Interviewer: What is the target, and where does the binder sit?

Designer: It is a betaproteobacterial efflux RND transporter periplasmic adaptor subunit, possibly just one domain. The site combines strands, loops and part of a helix, and a 63-residue minibinder lays its last strand along it. All structures and outcomes here come from computation, not experiment.

Interviewer: The target sequence is: MIRPSGELECLVEPFMTVNVGSPVDGVLELVTVNRGDRVRKGQVVAKLQAGVEAAAVNLTEARVEFGRRRLARIDNLLEKQLISVQESDELATEVKLREEELKKDQEALKLRTIFSPIDGVVVERRLAPGELVRSEKSVVLRLAQINPLNVEVIAPARLFGSVRVGMSGHVSLAPFFPGTHLAKVVVVDKVIDAASGTMGVRLQLPNPDHKIPAGIKCSVVLGK

The starting binder is: MDEDELFAIARALSPELARLLRRRDRSPRRLRVVVPDPDGDDLIVGVVVRDGDRYDLLVFYHQ

Computed backbone of the complex, before any changes:
């Protein structure tokens, strides 16, 4: 039984698109990436105004440095019996408390930096510097993962039962990306559009060098 | 976005996020989920807002 797909129209889409927000309220100071830039998971993508938080870290750093210098001198004074063991313990406790204050201020400052949750590309900068960012509500920017790519195919319903997950597809991206590109079927829709007589099929297309953009039209031949 | 798209994004970010969102009777209009980043020591926060059959997902990386 021969069941050829023929050449089917398709659309290349991102694997996913993600809205990136902020853990805290603040005023956006800068966005460190531009539309089209490639980003890595954990990369800095935006910063909120953090002058107060940075000043707090500088202050607590100075207090810790001062306390550590005092503590370093204490061995000599204790050895010469010029201070008690109790006085030495009190100073060590004070230094520890200052170190914990520094840690708190460092964490508060860290919350003023927005990092990418994915490897991908910048789709859109949704806020400009100077705008208010609302915690867990504002979208600062949108990112897209474009490796792999999704290849969305609208197939004739007559192919139902012939198309299965794991099946290969040969994708043509002419004229901009010559040759055929191997992709694999990952989703076959189980709900057929009766009005059009079509079914949705999704393939995944590897794009490790990120050279193929999302949003382009393609053609595909499904096969083994 | 629709429900299938929401789960696809969640699965790509973290399998645990996808698992927590898949529980049918526990799908309030606004849901905040915090899960470990599978690639590190940090946390991923997802805020899902449901409006009828449509969903919005806001993501940020918590270090």
């Amino acid at each position: 039984m021969i069941r050829p797909s023929g050449e089917l129209e398709c659309l290349v889409e991102p694997f996913m698109t993600v809205n990136v927000g902020s853990p805290v309220d603040g005023v956006l100071e800068l966005v460190t990436v531009n539309r089209g830039d490639r980003v890595r998971k954990g990369q800095v993508v935006a910063k909120l105004q953090a002058g107060v938080e940075a000043a707090a870290v500088n202050l607590t750093e100075a207090r810790v440095e001062f306390g550590r210098r005092r503590l370093a001198r204490i061995d000599n004074l204790l050895e010469k019996q010029l201070i008690s063991v109790q006085e030495s313990d009190e100073l060590a406790t004070e230094v520890k408390l200052r170190e914990e204050e520094l840690k708190k201020d460092q964490e508060a400052l860290k919350l003023r930096t927005i990092f990418s949750p994915i490897d991908g590309v910048v789709v859109e900068r949704r806020l400009a510097p100077g705008e208010l960012v609302r915690s867990e509500k504002s979208v600062v920017l949108r990112l897209a993962q474009i490796n792999p790519l999704n290849v969305e195919v609208i197939a004739p319903a007559r192919l139902f039962g012939s198309v299965r997950v794991g099946m290969s597809g040969h994708v043509s991206l002419a004229p901009f990306f010559p040759g055929t590109h191997l992709a694999k079927v990952v989703v076959v829709d189980k709900v057929i559009d009766a009005a059009s007589g079509t079914m949705g099929v999704r393939l995944q297309l590897p794009n490790p060098d990120h050279k193929i953009p999302a949003g382009i039209k393609c053609s595909v031949v499904l096969g083994k | 976005m629709d429900e299938d798209e929401l789960f696809a994004i969640a699965r790509a970010l973290s399998p645990e996020l996808a698992r927590l969102l898949r529980r049918r009777d526990r799908s309030p209009r606004r849901l905040r989920v915090v899960v470990p980043d599978p690639d590190g020591d940090d946390l991923i926060v997802g805020v899902v807002v449901r409006d009828g059959d449509r969903y919005d997902l806001l993501v940020f990386y918590h270090q």

What does p.Phe60Asn do to the binder?

Designer: Predicted binding is greatly reduced. Binder Phe60, in the third strand, rests against target Gly21, Ser22, Pro23 and Glu136, whereas the mutant cannot be placed reliably. A small polar amide probably cannot replace that broad ring.

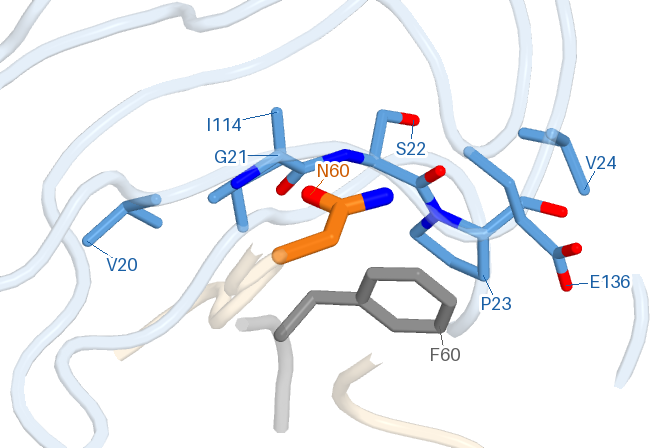
Binder p.Phe60Asn overlaid on the earlier pose, old side chain gray and new orange, with target residues including Gly21, Pro23 and Glu136 in blue. Only one of the repeated predictions is pictured each time, with dashes for its possible hydrogen bonds; the text goes by what most predictions agree on, which may be fewer bonds.

Interviewer: What about p.Asp39His with p.Leu58Arg?

Designer: This mutant is predicted to bind far worse than the start, and its placement is uncertain. Originally, binder loop residue Asp39 forms a salt bridge with target Lys41, while Leu58, in the binder's third strand, nestles between target Asn19 to Gly21 and Glu136 to Val139. Either substitution could be responsible.

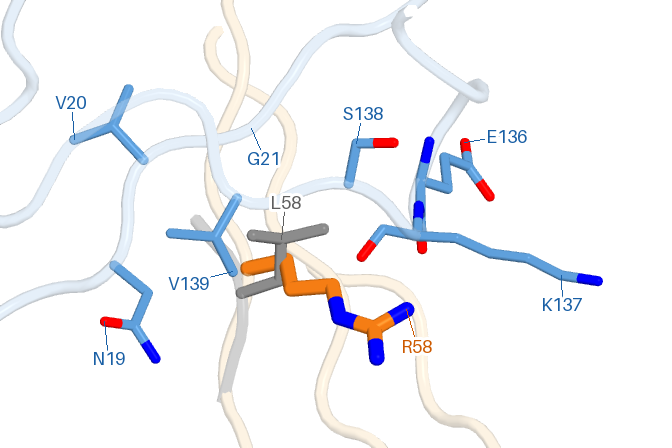
Binder p.Leu58Arg overlaid on the earlier pose, near target Asn19, Lys137 and Val139.

Interviewer: And p.Pro38Gln with p.Leu58Lys?

Designer: The calculation strongly disfavors them and finds no dependable arrangement. Binder loop residue Pro38 has no persistent target contact, so I suspect the charge entering leucine's snug site, though the effects are not separated.

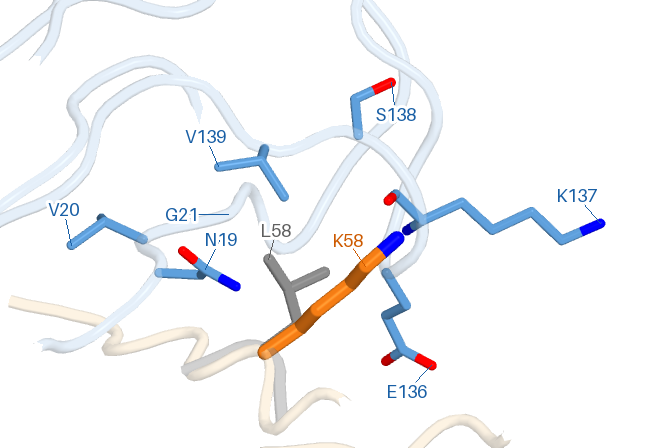
Binder p.Leu58Lys overlaid on the earlier pose, near target Val20, Lys137 and Val139.

Interviewer: How does p.Leu58Thr fare alone?

Designer: Predicted binding is reduced, again without a trustworthy placement. Threonine is shorter and more polar, so it probably fills leucine's space poorly.

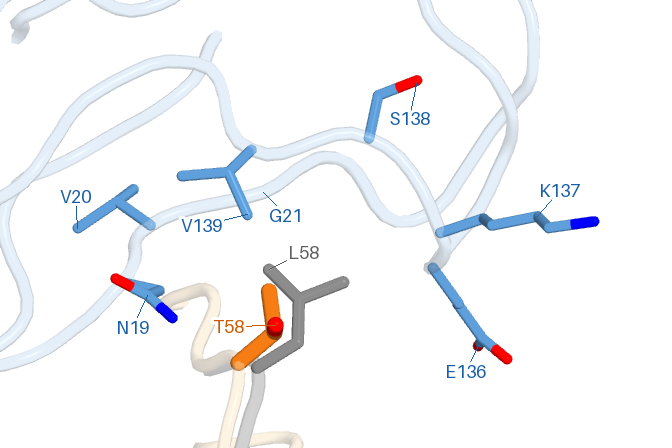
Binder p.Leu58Thr beside target Asn19, Gly21 and Val139.

Interviewer: What happens with p.Phe60Trp?

Designer: The modelled interface improves greatly, making this the best design so far. Binder Trp60 meets the same target residues as phenylalanine, and its larger ring plausibly covers them more fully. Elsewhere, binder Gln63 gains a hydrogen bond to the backbone of target Gly42, although binder Arg30 approaches the like charge of target Lys137.

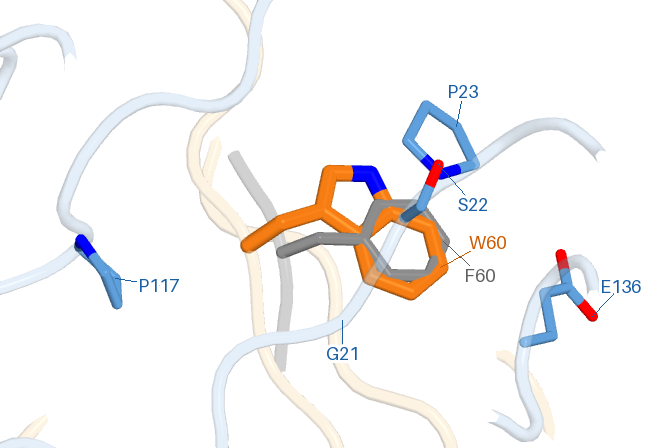
Binder p.Phe60Trp beside target Gly21, Ser22, Pro23 and Glu136.

Interviewer: Keeping that tryptophan, what do p.Arg30Glu and p.Tyr61Ile do?

Designer: The predicted effect is strongly negative, leaving no reliable complex. Arg30, in the binder's first strand, had offered a hydrogen bond to the backbone of target Glu136, whose side chain might repel a glutamate. Binder Tyr61, in the third strand, had lain against target Lys41, Gly42 and Phe115 to Pro117. Either loss could matter.

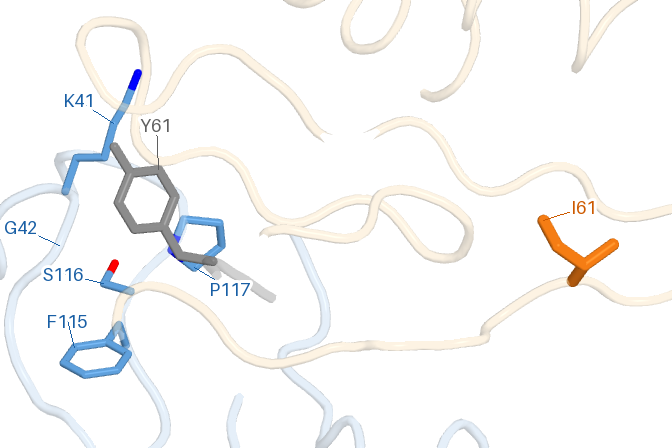
Binder p.Tyr61Ile overlaid on the earlier pose, near target Lys41, Phe115 and Pro117.

Interviewer: And p.Arg30Lys with p.Leu58Phe?

Designer: The pair is predicted to bind worse. Binder Lys30 only grazes target Glu136, losing the hydrogen bond. Binder Phe58 keeps target Lys137 to Val139 but loses Asn19, Gly21 and Glu136, suggesting that a flat ring fits here less well than leucine.

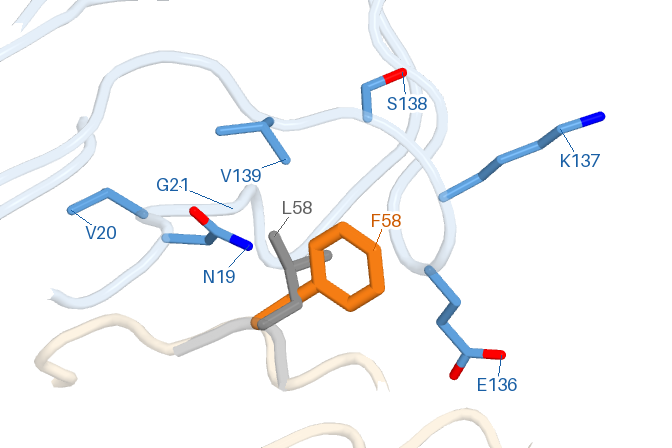
Binder p.Leu58Phe beside target Asn19, Gly21 and Glu136 to Val139.

Interviewer: What about p.Leu17Phe with p.Leu20Ile?

Designer: Predicted binding is improved, and both are carried forward. They sit in the binder's second helix, without lasting target contact before or after. Binder Arg30 gains a salt bridge with target Glu136 and leaves target Lys137. Altered packing within the binder might cause that, but direct contacts do not explain the gain.

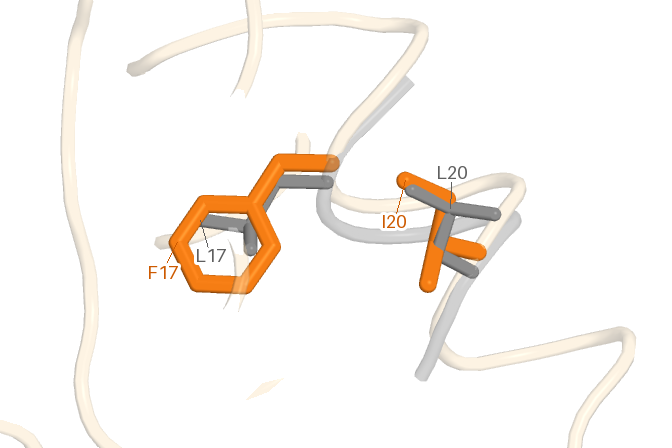
Binder p.Leu17Phe and p.Leu20Ile, with no target residue near enough to draw.

Interviewer: How does p.Tyr61Leu compare?

Designer: Predicted binding is essentially unchanged, so the best design so far keeps tyrosine. Binder Leu61 retains only the contact with target Phe115, suggesting that a hydrophobic contact there can suffice.

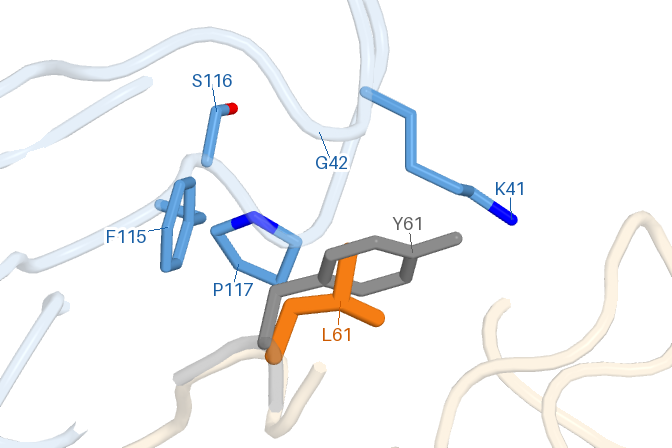
Binder p.Tyr61Leu beside target Lys41, Phe115 and Pro117.

Interviewer: And p.Leu58Ala together with p.Tyr61Leu?

Designer: The modelled interface deteriorates sharply, and the binder's position becomes uncertain. Since p.Tyr61Leu alone is tolerated, alanine is the likely cause, its methyl group presumably leaving the space between target Asn19 and Val139 underfilled.

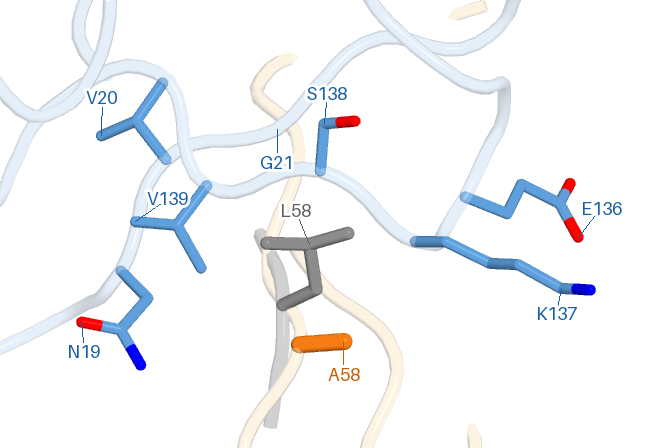
Binder p.Leu58Ala overlaid on the earlier pose, near target Asn19, Gly21 and Val139.

Interviewer: What do p.Leu58Phe and p.Val59Thr give?

Designer: They are disfavored by the calculation. Binder Thr59 preserves valine's backbone hydrogen bonds with target Asn19 and Gly21, while binder Phe58 again loses its hold on those residues. That points toward the ring, without clearing threonine.

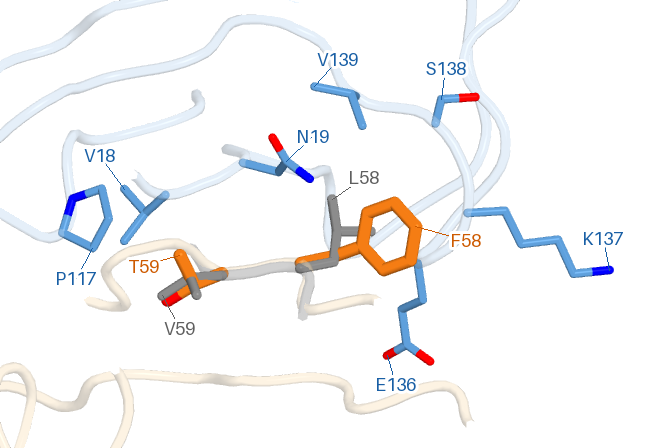
Binder p.Leu58Phe and p.Val59Thr beside target Val18, Asn19, Pro117 and Val139.

Interviewer: What about p.Ile9Val with p.His62Gln?

Designer: Predicted binding stays about level, and neither is kept. In the binder's first helix, Val9 touches target Met16 as isoleucine does. In its third strand, His62 merely brushes target Glu107 and Leu111, and glutamine brushes the latter, so little seems at stake.

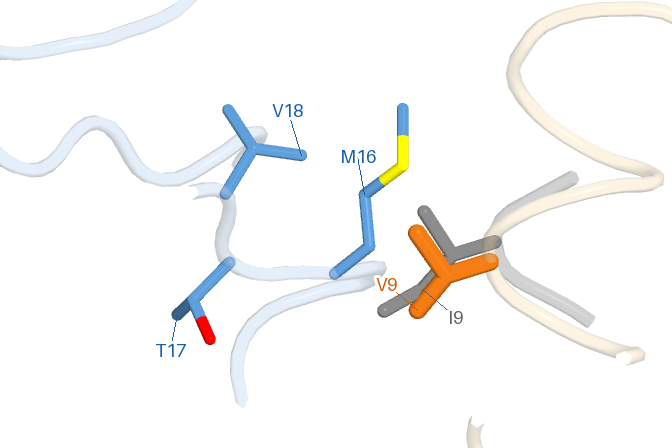
Binder p.Ile9Val beside target Met16, Thr17 and Val18.

Interviewer: And p.Asp37Gln with p.Tyr61Asp?

Designer: This mutant is predicted to bind much worse. Target Lys41 loses its salt bridges with both binder Asp37 and the unedited Asp39 in the same loop. Binder Asp61 also puts a charge against nonpolar target Phe115 and Pro117, which is probably costly. Both substitutions may contribute.

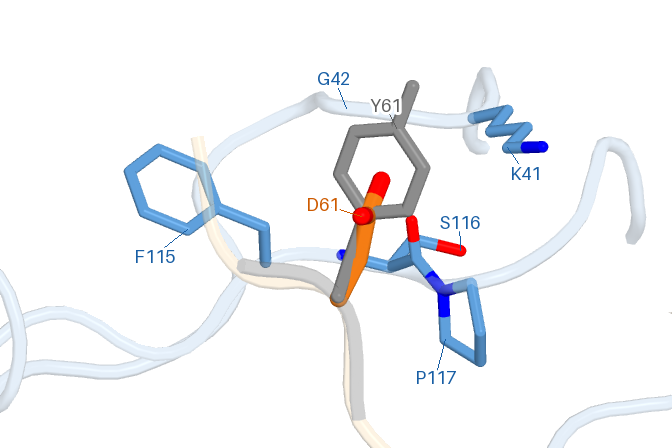
Binder p.Tyr61Asp beside target Lys41, Phe115 and Pro117.

Interviewer: How about p.Pro28Glu with p.Tyr61Leu?

Designer: The predicted effect is positive, and this becomes the best design so far. Binder Leu61 touches target Phe115 and Pro117, while binder loop position 28 has no consistent target contact with either side chain. Because leucine alone changes little, Glu28 appears to help, by itself or in combination. The contacts do not show why.

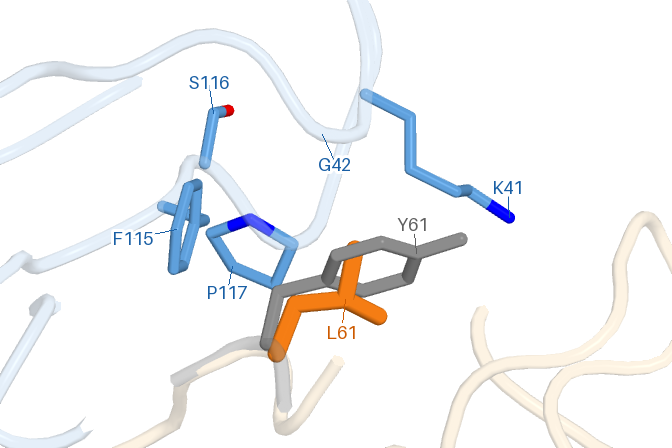
Binder p.Tyr61Leu beside target Gly42, Phe115 and Pro117.

Interviewer: What happens with p.Leu58Phe and p.Trp60Phe?

Designer: Predicted binding falls steeply. Binder Phe58 loses target Asn19 to Gly21, and binder Phe60 no longer reaches target Glu136. This fits the earlier preferences for leucine and tryptophan, though their shares are unknown.

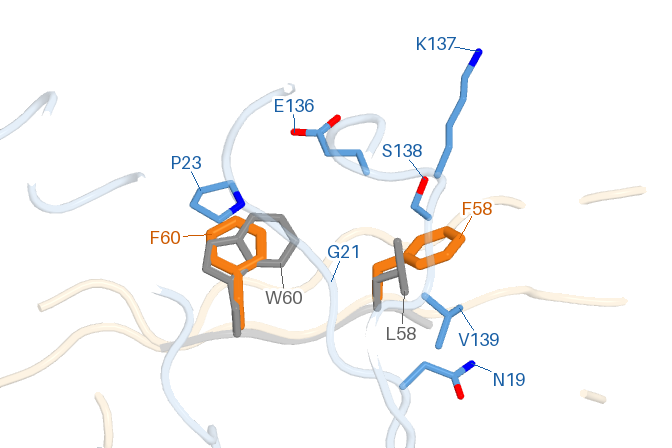
Binder p.Leu58Phe and p.Trp60Phe beside target Gly21, Pro23, Glu136 and Val139.

Interviewer: And p.Leu57Thr with p.Leu58Asn?

Designer: The calculation heavily disfavors them. Binder position 57, previously just skimming target Asn19, now hydrogen bonds to it through its own backbone. Binder Asn58 bonds to the backbone of target Glu136, Lys137 and Ser138, but retains close packing only with target Gly21. The new hydrogen bonds apparently cannot repay the lost nonpolar contact.

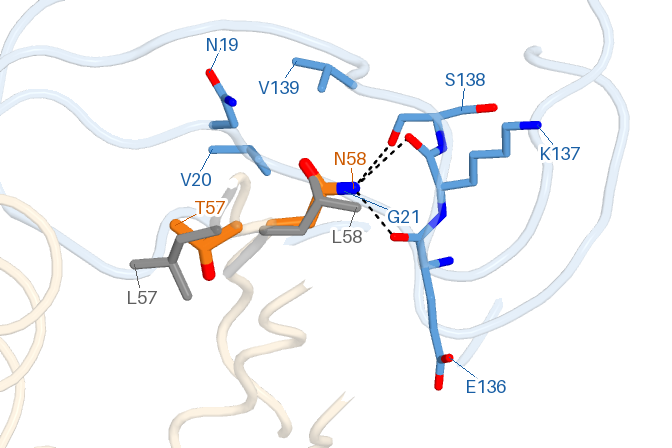
Binder p.Leu57Thr and p.Leu58Asn beside target Asn19, Gly21 and Glu136 to Val139.

Interviewer: Which design comes out best overall?

Designer: The one carrying p.Leu17Phe, p.Leu20Ile, p.Pro28Glu, p.Phe60Trp and p.Tyr61Leu. It is predicted to bind far better than the start, with a confidently modelled interface.

Its sequence is: MDEDELFAIARALSPEFARILRRRDRSERRLRVVVPDPDGDDLIVGVVVRDGDRYDLLVWLHQ

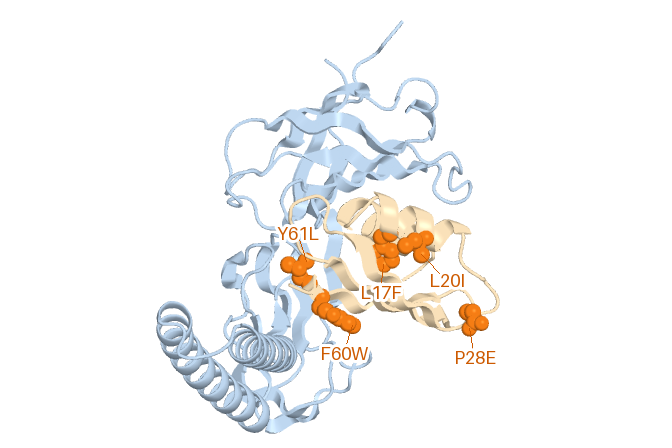
The whole final complex, target pale blue and binder pale orange, with side chains that differ from the start as orange spheres.

Interviewer: What does this target want from a binder?

Designer: The predictions favor a strand whose Val59 backbone pairs with target Asn19 and Gly21. Around it, they favor leucine at binder position 58, tryptophan at 60 over target Gly21 to Pro23, and leucine or tyrosine at binder position 61 against target Phe115.

The favored model also matches charges: binder Asp37 and Asp39 meet target Lys41, and binder Arg30 and Arg32 meet target Glu136. Binder Ile9 and Ala12 cover target Met16. Away from the interface, binder Phe17 with Ile20 is favored, as is Glu28 when paired with Leu61.

The predictions argue against asparagine at binder position 60 and threonine at 58. With less certainty, because the substitutions come in pairs, they also disfavor charged, tiny, aromatic or amide side chains at 58, aspartate at 61, and disrupting those charge pairs.